Substitutions in a minibinder against a RelE/ParE family toxin

The surface this binder covers is a helical face, rich in lysine and arginine, together with a neighboring stretch of strand. It belongs to a type II toxin-antitoxin system RelE/ParE family toxin from Rhodobacterales. Every structure and binding outcome here is computed, and none is measured.

Target: MVRHNVLTDEFIKVADGAYCEVWFSKKVLKVFKKAPRKNQARTFKILDHLSKFGSDDLHEQQYKAEERLLNSAGKYVMVYATKADQLRVYGCWAGGCPSKFICAEAAIKKTKKADRTKLERAAKCLGE

Starting binder, 64 residues: MKELKLSKELKEWVKELASYGLAEDAEEFLNALAEEGFPLNDKSGVRMFKVFAKFMIEEAEENQ

Modelled complex:
């Protein structure tokens, strides 16, 4: 079985604090730009905070663990979501120096139900 | 636009967005960042605005 390289998409660094870097895929940016400016700003504030201080002071309404799913390497990883009204950015933690929060999927939710396909795709981006 | 103290670099990016007809979008985003208490005059604020600006310009060019 051939493993897919989920990092073939272009990624852009959007935050760079003492705790971690945060990276968006081009797919995330395309969804992100469709959201209201207030939701974009809230998302950036959450991710800037995450990059500087980690998740300990973030509320569940801002940043939440969604589901542990298999990545491309066959390991379970937790998929997290930032939440700003209907805007969701889904990301997973990657190691390194510094650590990275890699966001490969986003959604503007019309319902409360999580988009399982997007969660699975976000998890797969870590399968190196 | 409310009284915002913008760095020279942010003012230049706002001007570039205006040349694409995106001045109102730039103002909306800056006001939204300020309302969230996001510091506009430090490295993080400039980075976030630059990401927004570059993406909006790229989309404007693709849709012309």
């Amino acid at each position: 079985m051939v493993r897919h390289n989920v990092l073939t998409d272009e990624f852009i660094k959007v935050a760079d604090g003492a705790y971690c870097e945060v990276w968006f895929s081009k797919k995330v940016l395309k969804v992100f730009k469709k959201a209201p400016r207030k939701n974009q700003a809230r998302t950036f504030k959450i991710l800037d905070h995450l990059s500087k201080f980690g998740s300990d002071d973030l509320h569940e309404q801002q940043y939440k663990a969604e589901e542990r799913l298999l990545n491309s390497a066959g390991k379970y990883v937790m998929v997290y979501a930032t939440k700003a009204d209907q805007l969701r950015v889904y990301g997973c933690w990657a190691g390194g120096c510094p650590s990275k929060f890699i966001c490969a999927e986003a959604a503007i939710k019309k319902t409360k139900k999580a988009d399982r396909t997007k969660l699975e795709r976000a998890a797969k981006c870590l399968g190196e | 636009m409310k009284e915002l103290k913008l760095s020279k670099e942010l003012k230049e990016w706002v001007k570039e967005l205006a040349s694409y007809g995106l001045a109102e979008d730039a103002e909306e985003f800056l006001n939204a960042l300020a309302e969230e208490g996001f510091p506009l005059n430090d490295k993080s604020g400039v980075r976030m605005f630059k990401v927004f600006a570059k993406f909006m310009i790229e989309e404007a060019e693709e849709n012309q």

The binder begins by presenting its second helix to target R37, A41 and R42, and its third helix to a patch that includes target V14, K33 and F44. Substitutions are always in the binder. Each trial is made on, and compared with, the best design so far, called the incumbent.

Trial 1. E36K ranks worse. In helix 2, the glutamate lies against target A41, forms a salt bridge with target R42 and hydrogen-bonds to target K45 through backbone. With lysine, the binder cannot be placed reliably, so the new contacts are unknown. Repulsion from these basic neighbors is a likely cause.

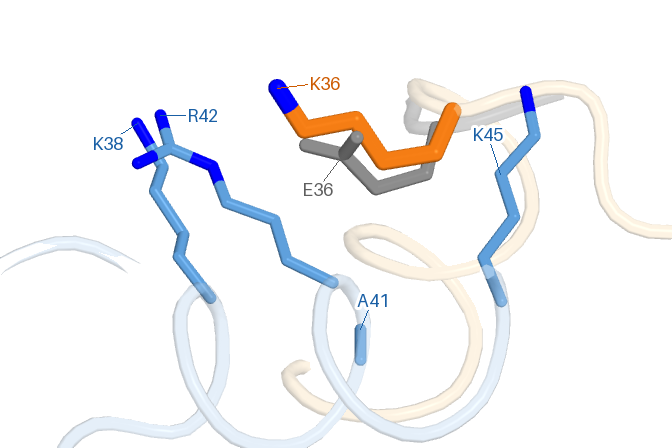
E36K near target K38, A41, R42 and K45, with the old side chain gray, the new one orange and target residues blue. The close-ups each come from a single predicted structure, whose polar contacts are dashed; only those that persist from model to model count as bonds in the text.

Trial 2. M48Q leaves the ranking about the same. This helix 3 methionine touches target V14, A15, F44 and D48. Glutamine keeps the F44 contact and hydrogen-bonds to the backbone of V14, so methionine's broad contact seems dispensable. The incumbent stays.

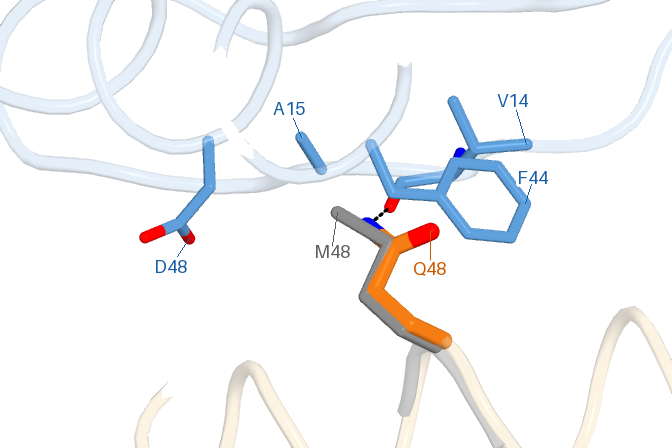
M48Q with target V14, A15, F44 and D48.

Trial 3. F55H makes little difference to the rank and is not kept. Both rings rest against target L29 and K33 from helix 3, and histidine adds a hydrogen bond to that leucine's backbone. A more polar ring apparently serves about as well.

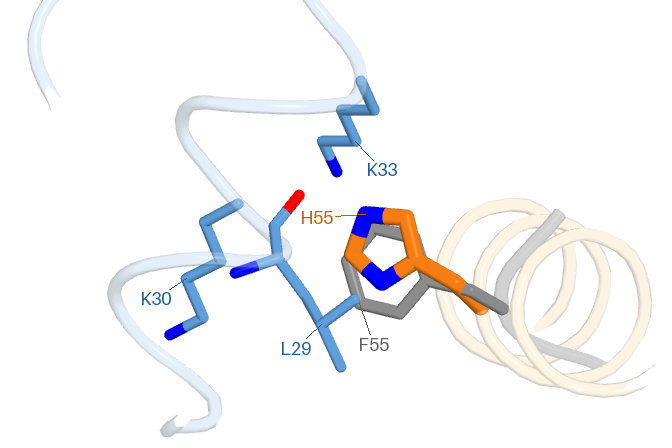
F55H beside target L29, K30 and K33.

Trial 4. F29L ranks better and becomes the incumbent. The helix 2 phenylalanine presses against target R37, Q40, A41 and F44, whereas leucine only grazes them. Binder F52 loses target R37, but binder L33, M48 and V51 gain target F44, L47 and I12, respectively. Removing bulk may let the helices settle closer.

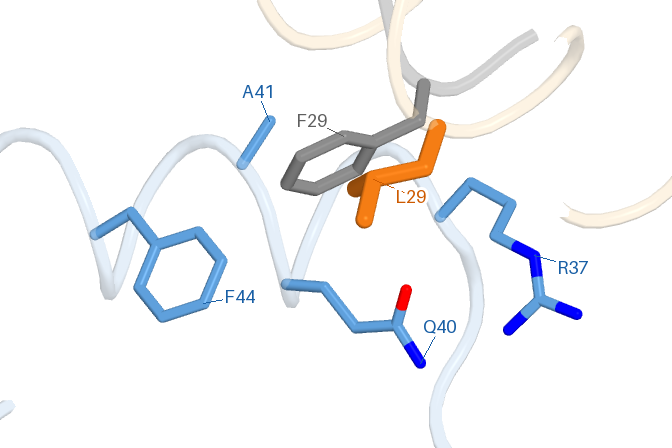
F29L facing target R37, Q40, A41 and F44.

Trial 5. With E28Y, the design ranks worse. Tyrosine still touches target R37 from helix 2 but cannot make the glutamate's salt bridge, and binder D25 loses contact with the same arginine. The negative charge probably matters here.

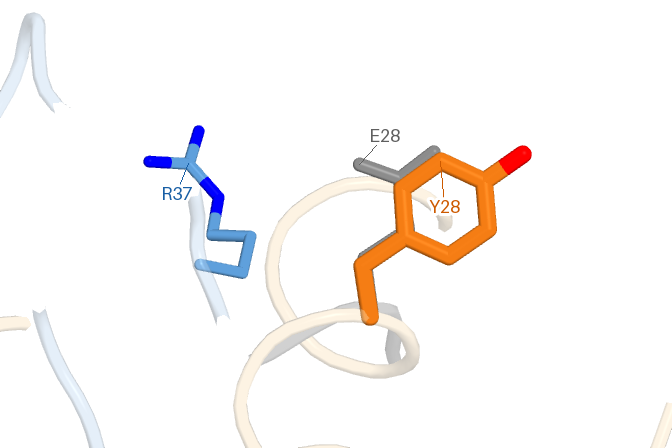
E28Y next to target R37.

Trial 6. F38T and F55Q together rank far worse. In the loop between helices 2 and 3, binder F38 covers target F44, K45 and D48, while threonine makes no lasting contact. Glutamine at 55 retains target L29 but gives up K30 and K33. Binder D25 and M48 also lose contacts. Stripping aromatic surface from both sites plausibly explains the drop, though the blame cannot be divided.

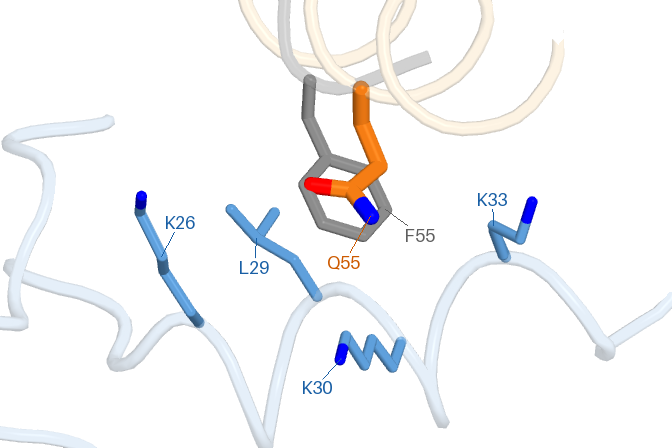
F55Q with target K26, L29, K30 and K33.

Trial 7. L33V ranks worse than the incumbent. The helix 2 leucine reaches target A41 and F44, but valine reaches only A41. Binder L29 picks up F44, apparently without compensating. Valine's shorter reach and weaker helix preference could both contribute.

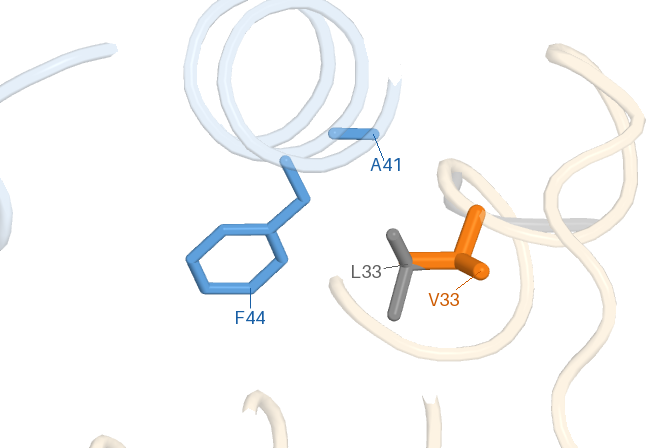
L33V opposite target A41 and F44.

Trial 8. Combining R47K and M48I gives a design that ranks worse. In helix 3, arginine lies against target V14, whereas lysine merely brushes target D16. Isoleucine keeps target F44 but loses V14, L47 and D48. Weaker contact with the strand or a branched residue in the helix could be responsible, but neither substitution is isolated.

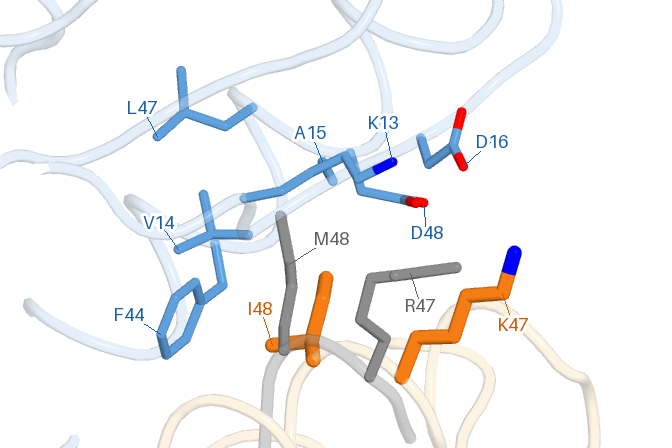
R47K and M48I among target K13, V14, A15, D16, F44, L47 and D48.

Trial 9. The pair E36W and G37E ranks worse. Tryptophan preserves the glutamate's contacts with target A41 and R42 and the backbone hydrogen bond to target K45. Binder loop position 37 has no stable contact either way, while binder D25 loses target R37 and binder V51 loses target V14. The cost could come from removing an acid on a basic surface, or from replacing a flexible glycine where the chain turns.

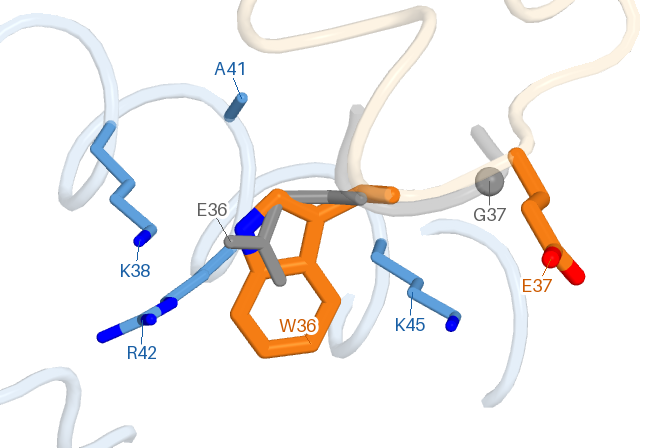
E36W and G37E near target K38, A41, R42 and K45.

Trial 10. L29V ranks worse. Valine touches target R37, where leucine lightly skims R37, Q40, A41 and F44. Binder M48 loses target L47, and binder D25 loses target R37. Given trial 4, this helix position seems to prefer an intermediate size.

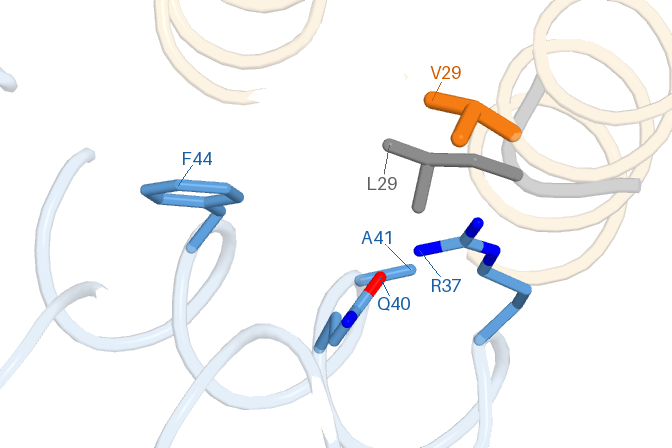
L29V with target R37, Q40, A41 and F44.

Trial 11. D42R also ranks worse. The loop aspartate forms a salt bridge with target K52, and arginine finds no lasting partner. The charge reversal probably trades attraction for repulsion.

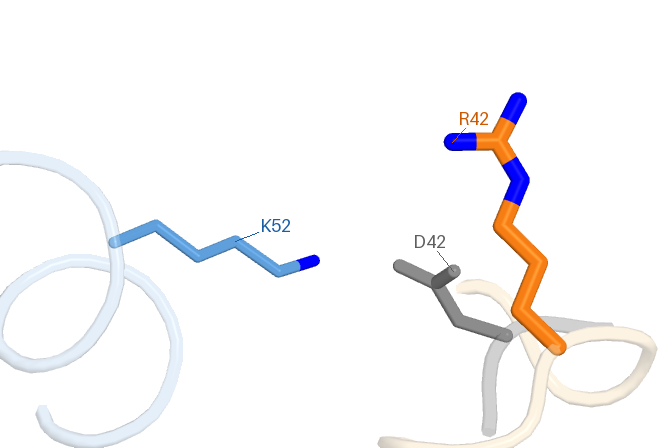
D42R near target K52.

Trial 12. Made together, L29F and E58G rank worse. Phenylalanine regains its contacts with target R37, Q40, A41 and F44. Despite some gains elsewhere, binder L33 loses target F44 and binder M48 loses target L47, undoing contacts won in trial 4. Position 58 has no persistent contact before or after, but glycine may weaken helix 3 and add to the cost.

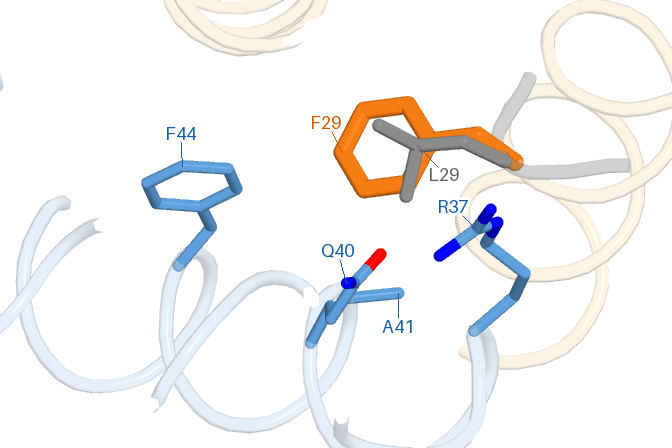
L29F against target R37, Q40, A41 and F44.

Trial 13. For E59D, the rank is essentially unchanged, and the incumbent stands. Either acid, late in helix 3, forms a salt bridge with target K33, and aspartate also lies against it. Charge appears to matter more than length.

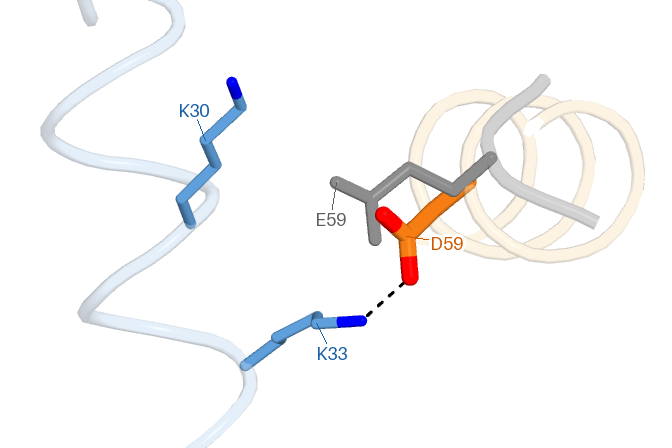
E59D beside target K30 and K33.

Trial 14. E3G with F52M ranks better, and both carry forward. Position 3, near the binder's N terminus, has no sustained contact in either form. In helix 3, methionine keeps phenylalanine's contacts with target F32 and K33 and exchanges target Q40 for F44. Binder L29 now rests on target R37 and binder E58 pairs with target K26, although binder D25 and E28 lose close contact with R37. The flexible methionine may fit the aromatic patch better, but its contribution is not separated from that of E3G.

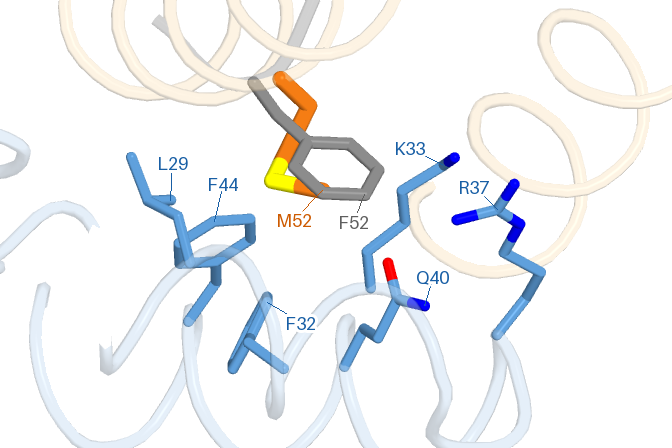
F52M among target L29, F32, K33, R37, Q40 and F44.

Trial 15. R47Y ranks about level with the incumbent and is set aside. Arginine lies along target K13, V14 and A15 and forms a salt bridge with target D16, but puts its charge near K13. Tyrosine keeps K13 and V14 and hydrogen-bonds to the K13 backbone. That bond and the relief from repulsion may offset the lost salt bridge.

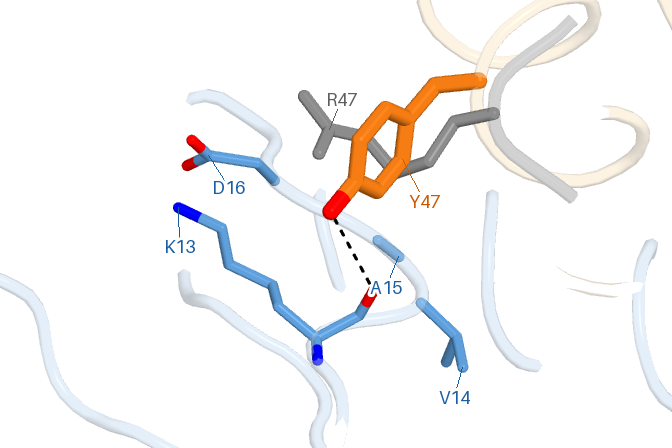
R47Y along target K13, V14, A15 and D16.

Trial 16. M48A ranks better and takes over as the incumbent. Methionine touches target V14, F44 and D48, while alanine retains only F44. Binder S44 gains a hydrogen bond to target K52, but that also appears in trial 15 without improving the rank. The contacts therefore explain little. Alanine's small size and strong helix preference may help, which would fit glutamine and the isoleucine pair bringing no gain.

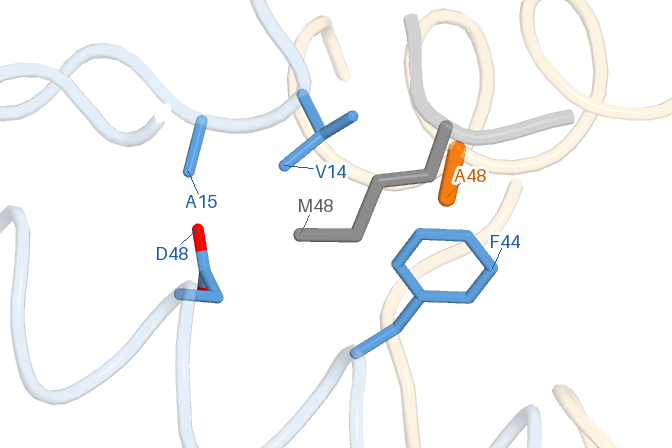
M48A facing target V14, A15, F44 and D48.

Trial 17. K54E has no appreciable effect on the rank and is not retained. Neither residue holds a contact with the target from this helix 3 position, though binder R47 loses target K13. An added acid without a partner seems to offer little.

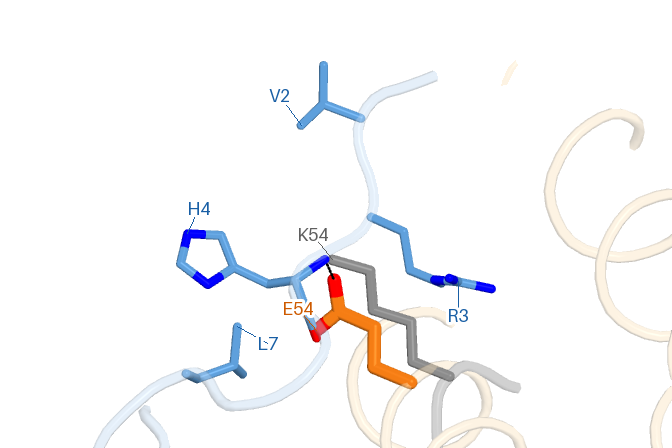
K54E shown with target V2, R3, H4 and L7.

The best design overall comes from trial 16 and carries E3G, F29L, M48A and F52M. It ranks far better than the start, and its interface is predicted with confidence.

Final binder: MKGLKLSKELKEWVKELASYGLAEDAEELLNALAEEGFPLNDKSGVRAFKVMAKFMIEEAEENQ

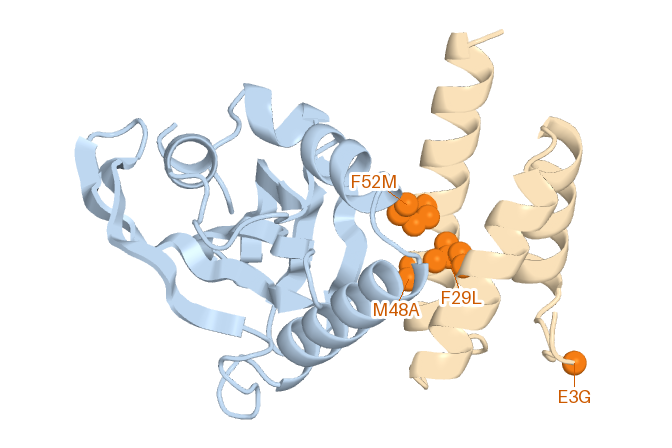
The final complex, with the target pale blue, the binder pale orange and side chains that differ from the start as orange spheres.

For this target, the predictions favor a well-fitted hydrophobic center bordered by acids. In the center, they favor leucine at binder positions 29 and 33, near target R37 and A41, and alanine at 48 against target F44. Binder F38 and M52 also cover F44, though each is tested only alongside another substitution. Position 55 accepts phenylalanine or histidine against target L29 and K33, and position 47 accepts arginine or tyrosine along the strand.

Around the edge, the favored pairings are binder E28 with target R37, binder E36 with target R42, and either acid at 59 with target K33. Binder D42, seen pairing with target K52, is also preferred to arginine. The changes predicted to harm binding are positive charge at 36 or 42, tyrosine in place of the acid at 28, phenylalanine at 29, valine at 29 or 33, and removing the rings at 38 and 55 together.